The target is the transposase IS111A/IS1328/IS1533 N-terminal domain-containing protein from Acaryochloris.

Target sequence: MKRRQVIVPKEIALNSSLRQQSYEGKNLFIGIDGHKYTYSVAVVMEGGLVKKWQTLVDPVKLAHQLTAYFPKALLHSVYEAGFSGFILHRQLTNVGIANQVVNAASIETTV

Starting nanobody, numbered sequentially: QVQLQESGGGLVQAGGSLRLSCAASRSLDSIAINNWYRQPPGMQRELVATISNSGSIDYADSVKGRFTISRDRARNTVYLQMNSLKPEDTGVYYCNALVPLGSPYDLKLYWGQGTQVTVSS

Co-folded model of the target and the binder:
Amino acid sequence: MKRRQVIVPKEIALNSSLRQQSYEGKNLFIGIDGHKYTYSVAVVMEGGLVKKWQTLVDPVKLAHQLTAYFPKALLHSVYEAGFSGFILHRQLTNVGIANQVVNAASIETTV
Amino acid sequence: QVQLQESGGGLVQAGGSLRLSCAASRSLDSIAINNWYRQPPGMQRELVATISNSGSIDYADSVKGRFTISRDRARNTVYLQMNSLKPEDTGVYYCNALVPLGSPYDLKLYWGQGTQVTVSS
Repeated sequence: MKRRQVIVPKEIALNSSLRQQSYEGKNLFIGIDGHKYTYSVAVVMEGGLVKKWQTLVDPVKLAHQLTAYFPKALLHSVYEAGFSGFILHRQLTNVGIANQVVNAASIETTV
Repeated sequence: QVQLQESGGGLVQAGGSLRLSCAASRSLDSIAINNWYRQPPGMQRELVATISNSGSIDYADSVKGRFTISRDRARNTVYLQMNSLKPEDTGVYYCNALVPLGSPYDLKLYWGQGTQVTVSS
């Protein structure tokens, strides 16, 4: 009998152990909206919302949150320059998240 | 809503070249990131190349130096030039678009239908 022990950082994602869903190998797309003191984060897959949350600005902590919430997923993130800067880019890249610092131009509301 | 249409796939011998096209139904300036993915037979879909609306480009290590992603804003089309093709490059190639609706917090993902690329040895 083979048993793989899944190690989840329970201290970071307490409620995720109750609804454990494997995202291994799935493409998850992460929008990070940076404000002066907070990040607003949204995760979507194949046209559907997976998770949204807000957290204080801490690029290192955010990068580790993402890998802890979605272990073995293929993570892709995007954010506007500004409050987030290249420090966030570096920390996301350091944990293997494919990240693009983009001008997330607003899509004008169509009439 | 963004509609994406891939074309240019086909059968090619190892060492050959193909150019994939991804026509978008809206201006490329309104799309934050365009990607090319591929799904090899029996495997998970994998990222091949990215291009952002600021011009940043990134490639998977397996294709770096052989593949080139580009944008033609006048034609609303994203391209993937694939050179020195190997049998391992065989798969269905998908383009996609990440579109923030007012902010990255409202991120939408749109996929094309895919185009088959078969590289024979």

All structures and binding outcomes below are computed predictions, and none comes from an experiment.

## Trial 1: Ser56 and Pro104

With glycine in place of Ser56 (CDR2) and alanine in place of Pro104 (CDR3), the nanobody ranks better and becomes the current lead. Position 56 grazes target Gln100 either way. Proline lies against target Gly31, Ile32, Asp33 and Glu80, while alanine keeps only Gly31. The pose shifts, and framework Gln44 and Leu47 reach target Lys26 and Asn27. The local contacts don't explain the gain, and neither substitution can take sole credit.

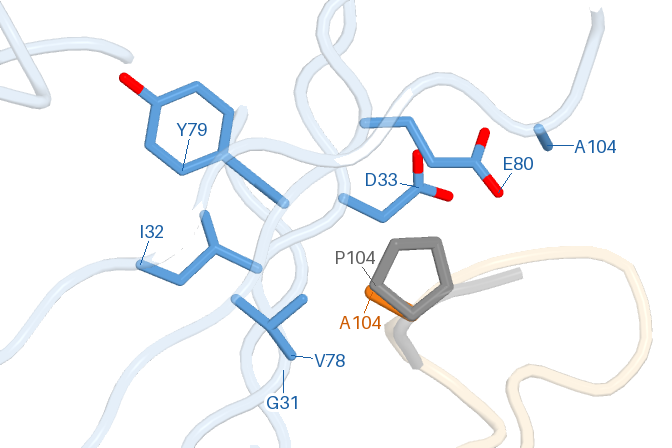
Alanine (orange) in place of Pro104 (gray), with target residues including Gly31, Asp33 and Glu80 in blue. Throughout, dashed lines are the polar contacts of just the one model drawn; the text goes by what most predictions agree on, which may be fewer bonds.

## Trial 2: Ser54 and Gly56

Isoleucine in place of Ser54 and tyrosine in place of Gly56, both in CDR2, rank worse than the current lead. Serine's hydrogen bond to the backbone of target Val101 gives way to packing along Val101, Val102 and Asn103, and the tyrosine settles against target Gln100. Added contact does not pay here, though either substitution could be responsible.

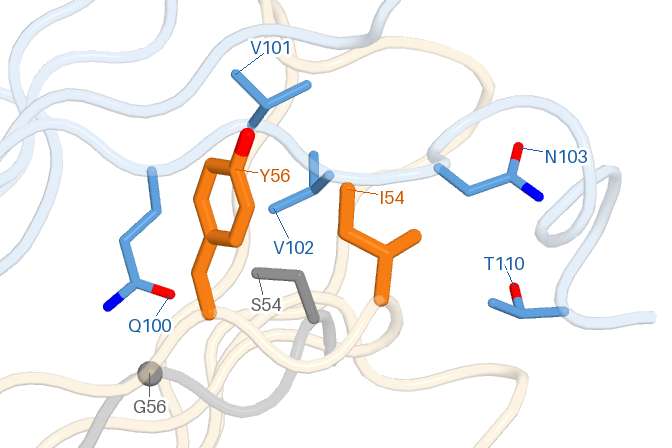
Isoleucine in place of Ser54 and tyrosine in place of Gly56, beside target Gln100 to Asn103.

## Trial 3: Ser54

Isoleucine in place of Ser54, now alone, ranks lower. It has no hydroxyl to offer the backbone of target Val101, and it only brushes Val101 and Asn103. The likely cost is a lost hydrogen bond with little packing in return.

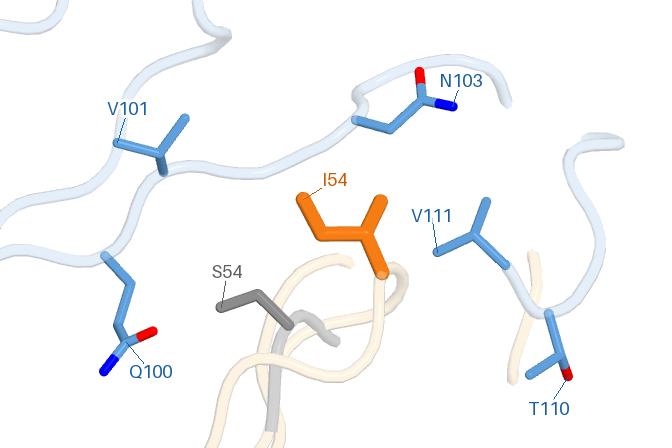
Isoleucine in place of Ser54, near target Val101 and Asn103.

## Trial 4: Tyr105

Putting glutamate in place of Tyr105 in CDR3 makes the design rank worse. Tyrosine covers target Ser40, Val41 and Lys52, and its backbone hydrogen-bonds to that lysine. Glutamate keeps only Ser40 in a shifted pose and forms no salt bridge with Lys52. This patch seems to suit a broad ring better than a flexible, charged side chain.

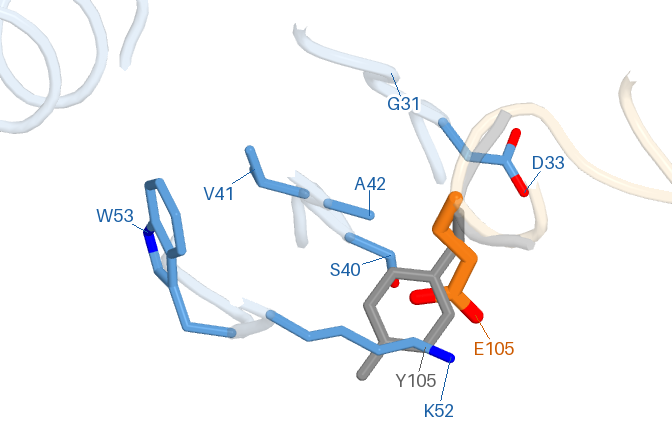
Glutamate in place of Tyr105, with target Ser40, Val41 and Lys52.

## Trial 5: Ile33

Proline in place of Ile33 in CDR1 ranks far worse. Isoleucine rests against target Gln100, but the variant cannot be placed reliably, so there are no new contacts to compare. Proline restricts the backbone and removes an amide hydrogen, which may distort the loop.

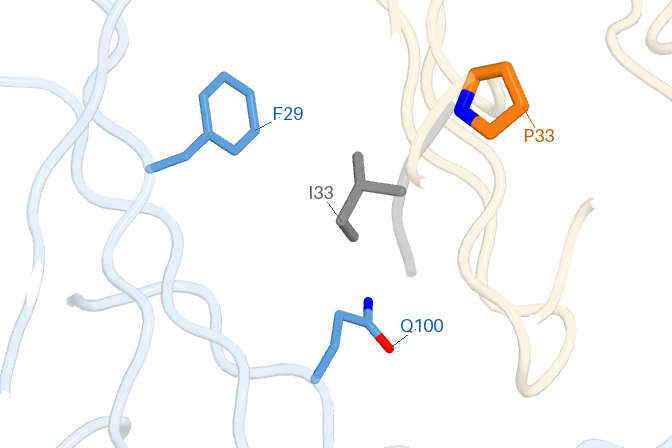
Proline in place of Ile33, laid onto the earlier design's pose near target Phe29 and Gln100.

## Trial 6: Asp29 and Leu98

The design with leucine in place of Asp29 (CDR1) and isoleucine in place of Leu98 (CDR3) ranks far lower. In the current lead, Asp29 has no steady partner and Leu98 leans on target Phe29. The variant yields no trustworthy pose. Branching nearer the backbone might spoil the fit against that ring, or the loop might suffer from losing aspartate.

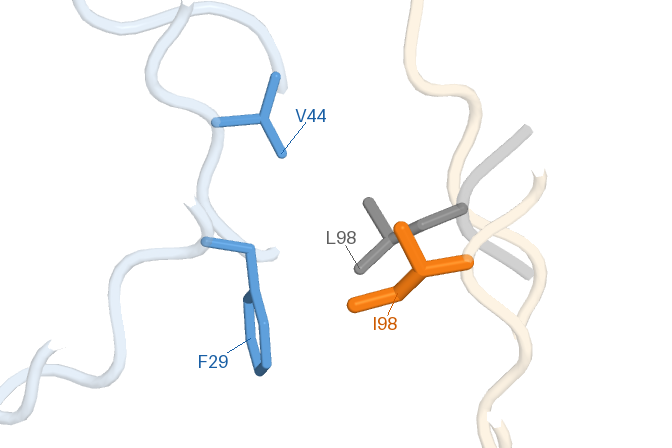
Isoleucine in place of Leu98, with target Phe29 and Val44.

## Trial 7: Asp29

Asparagine in place of Asp29 leaves the ranking about the same and is not kept. Aspartate makes no lasting contact, and asparagine merely skims target Ala105, so the negative charge here appears to matter little.

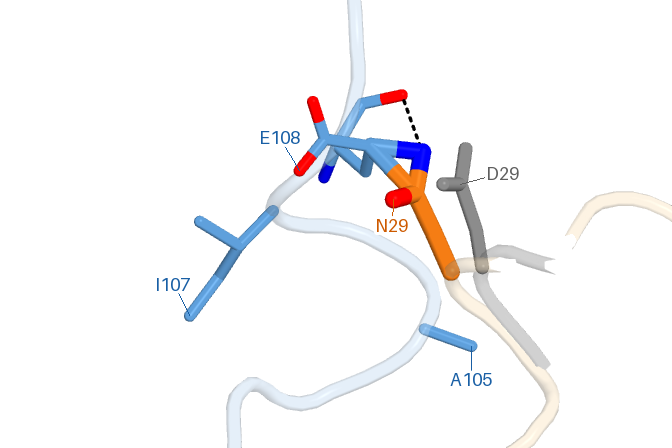
Asparagine in place of Asp29, near target Ala105, Ile107 and Glu108.

## Trial 8: Leu98 and Tyr105

Together, glycine in place of Leu98 and leucine in place of Tyr105 rank worse. Glycine has no side chain to lay against target Phe29. Leu105 touches target Asp33, Ser40, Val41 and Ala42 but loses Lys52. The pose moves too, separating framework Gln44 and Leu47 from their partners. Losing either CDR3 anchor could account for the drop.

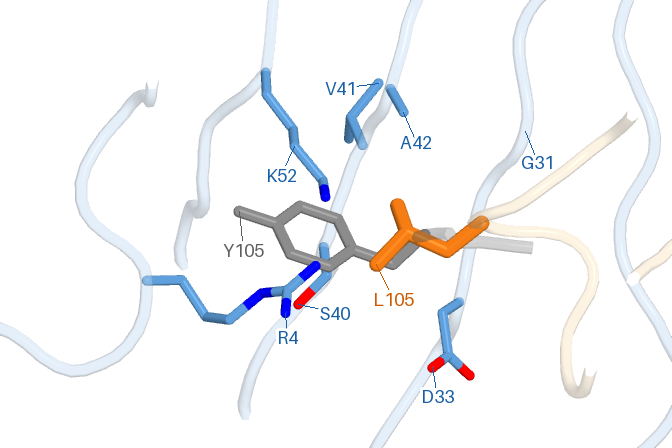
Leucine in place of Tyr105, among target Asp33, Ser40, Val41, Ala42 and Lys52.

## Trial 9: Asn53 and Tyr105

With tyrosine in place of Asn53 (CDR2) and phenylalanine in place of Tyr105, the nanobody ranks lower. Asn53 only grazes target Val102, whereas Tyr53 hydrogen-bonds to target Asn103 and touches Ser106. Phe105 keeps the ring's packing and adds target Ala42, but the backbone hydrogen bond to Lys52 disappears, as does one from framework Trp111 to target Glu46. Those losses may outweigh the gains.

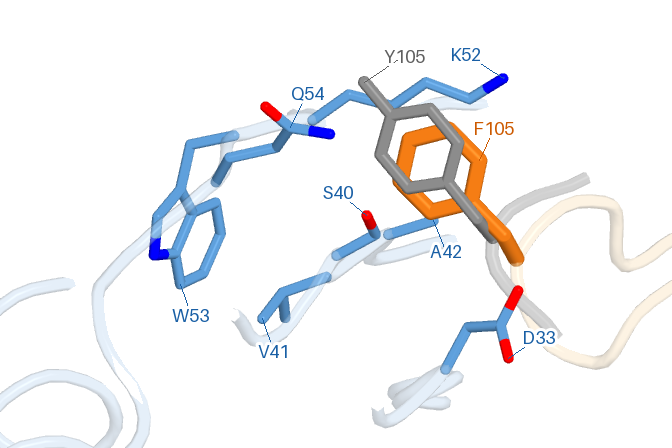
Phenylalanine in place of Tyr105, with target Ser40, Val41, Ala42 and Lys52.

## Trial 10: Ser52 and Leu98

Asparagine in place of Ser52 (CDR2) plus phenylalanine in place of Leu98 ranks far worse. Position 52 still hydrogen-bonds to target Gln100, and position 98 still meets target Phe29. However, the pose shifts, and binder Gln44 loses target Lys26 while binder Leu109 and Trp111 lose target Glu46. The larger side chains may keep their partners at the expense of the wider fit.

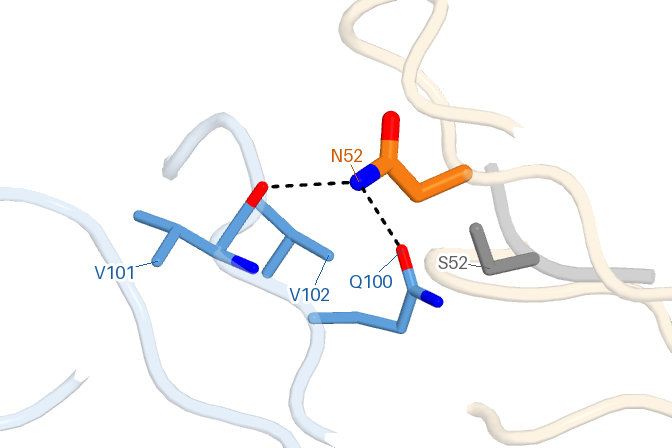
Asparagine in place of Ser52, beside target Gln100, Val101 and Val102.

## Trial 11: Ser54 and Gly56

Aspartate in place of Ser54 and serine in place of Gly56 rank lower. Aspartate loses the hydrogen bond to the backbone of target Val101, and position 56 stays in faint contact with target Gln100. Binder Asn53 gains a hydrogen bond while Ser52 loses one. An unpartnered charge may be costly, but restoring the original Ser56 could also contribute.

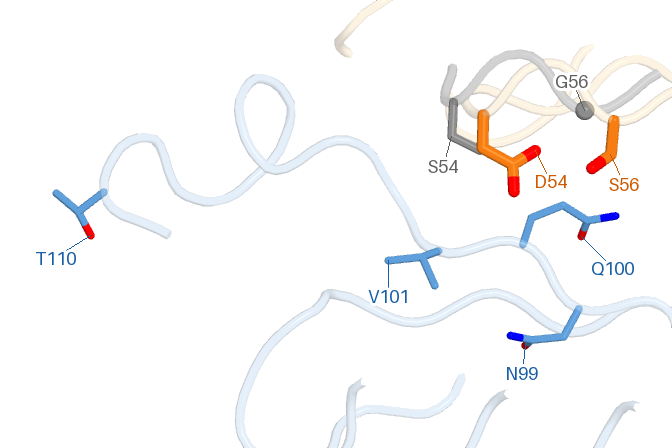
Aspartate in place of Ser54 and serine in place of Gly56, near target Gln100 and Val101.

## Trial 12: Asp29 and Ala32

A CDR1 carrying alanine in place of Asp29 and arginine in place of Ala32 ranks far worse. The old residues hardly engage the target, whereas Ala29 makes a backbone hydrogen bond with target Ser106 and Arg32 forms a salt bridge with target Glu80. Yet the pose shifts, pulling binder Ser52 off target Gln100 and binder Gln44 off target Lys26. An attractive new salt bridge apparently cannot offset the rearrangement.

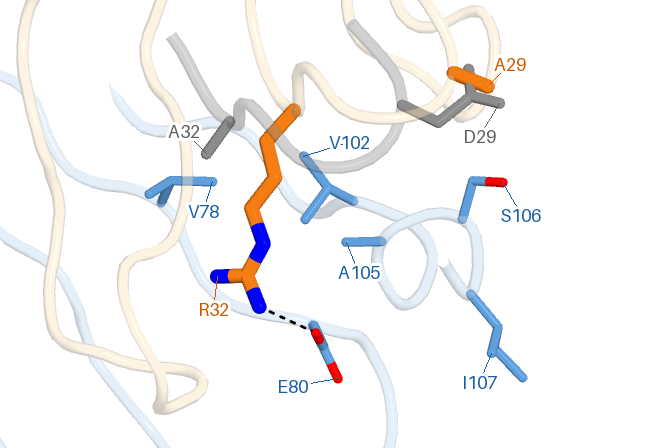
Arginine in place of Ala32 and alanine in place of Asp29, with target Glu80, Val102 and Ser106.

## Trial 13: Ile33

Leucine in place of Ile33 ranks higher and is carried into the current lead. It keeps target Gln100 and also reaches Val78. As the pose adjusts, framework Tyr37 meets target Asn27 and Phe29, although binder Gln44 and Ser52 lose hydrogen bonds. Leucine is the same size as isoleucine but branches farther out, which probably suits the hydrophobic surface around Val78.

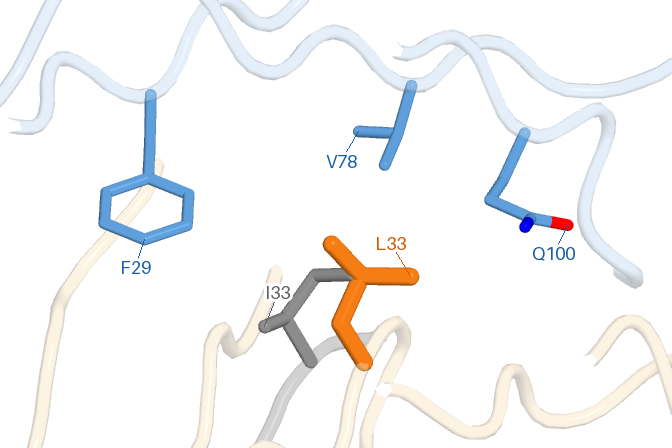
Leucine in place of Ile33, with target Phe29, Val78 and Gln100.

## Trial 14: Asn53 and Ser54

With arginine in place of Asn53 and tyrosine in place of Ser54, the design ranks far lower. In the current lead, these residues hydrogen-bond to the target backbone at Asn103 and Val101, respectively. Arginine finds no steady partner, and tyrosine only brushes Val101. CDR2 seems to give up its polar grip without gaining packing.

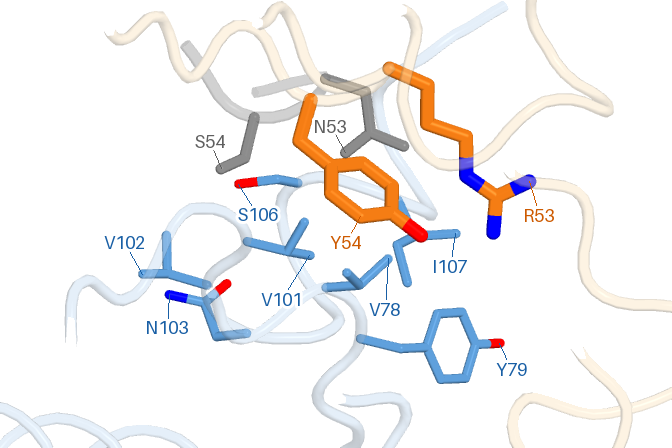
Arginine in place of Asn53 and tyrosine in place of Ser54, near target Val101, Val102 and Asn103.

## Trial 15: Ala104

Leucine in place of the binder's Ala104 ranks better and joins the current lead. Alanine touches only target Gly31 and Asp33. Leucine keeps both and adds Ile32, Val78, Tyr79, Glu80 and Val102. It likely fills a hollow that alanine leaves open, burying enough nonpolar surface to outweigh contacts lost by binder Ser27, Ala32 and Pro100.

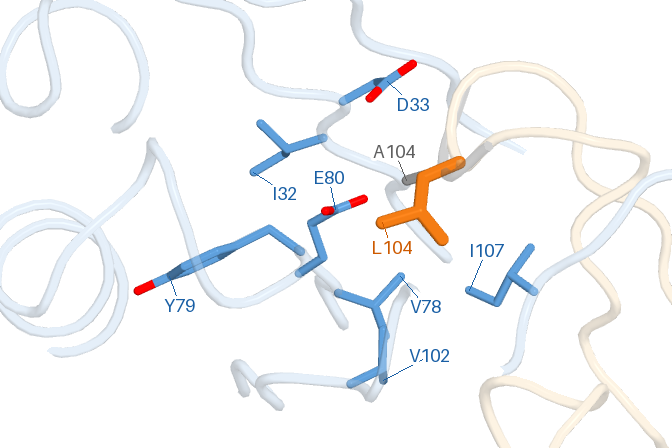
Leucine in place of Ala104, among target Ile32, Asp33, Val78, Tyr79, Glu80 and Val102.

## Trial 16: Ser54

Phenylalanine in place of Ser54 ranks about level with the current lead, so serine stays. The ring trades serine's hydrogen bond for packing against target Ala81, Val101, Val102 and Asn103, while binder Ser52 takes over bonding to the Val101 backbone. These changes plausibly cancel out.

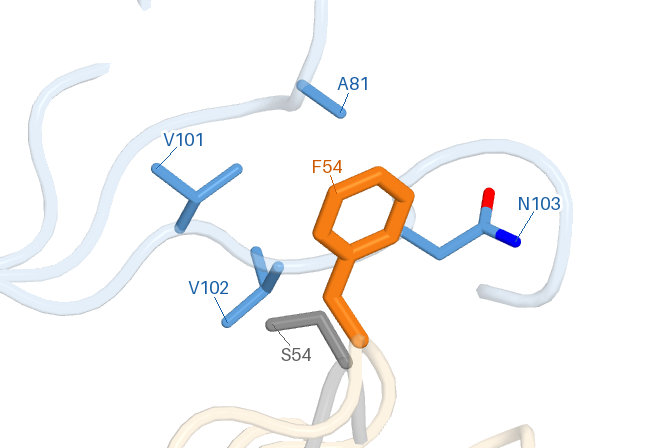
Phenylalanine in place of Ser54, with target Ala81, Val101, Val102 and Asn103.

## What the predictions favor

The best design comes from trial 15 and ranks far better than the start. It has leucine in place of Ile33, glycine in place of Ser56 and leucine in place of Pro104.

Final sequence: QVQLQESGGGLVQAGGSLRLSCAASRSLDSIALNNWYRQPPGMQRELVATISNSGGIDYADSVKGRFTISRDRARNTVYLQMNSLKPEDTGVYYCNALVPLGSLYDLKLYWGQGTQVTVSS

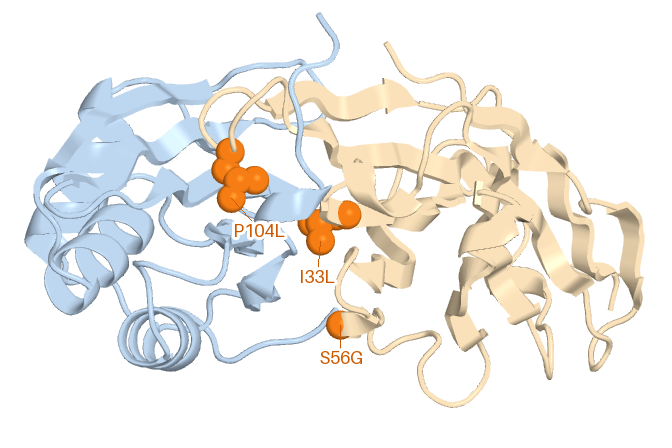
The final complex, with the target pale blue, the binder pale orange and side chains that differ from the start as orange spheres.

The predictions favor an aliphatic core. Binder Leu33 and Leu98 cover target Phe29 and Val78, while Leu104 sits between the target strands carrying Gly31 and Glu80. Leu33 and Leu104 have the clearest support, since each improves the ranking as a single substitution.

Around that core, they favor keeping binder Tyr105 against target Ser40, Val41 and Lys52. The modelled interface also pairs binder Asp106 with target Lys52, and framework Arg45 with target Glu46, though neither salt bridge is tested. In CDR2, small polar Asn53 and Ser54 suit the target backbone at Asn103 and Val101, with phenylalanine tolerated at 54.

On the binder, the predictions argue against proline at 33, isoleucine at 54 and glutamate at 105. Replacing Leu98 or adding arginine at 32 or 53 also looks unfavorable, although that evidence comes only from paired substitutions.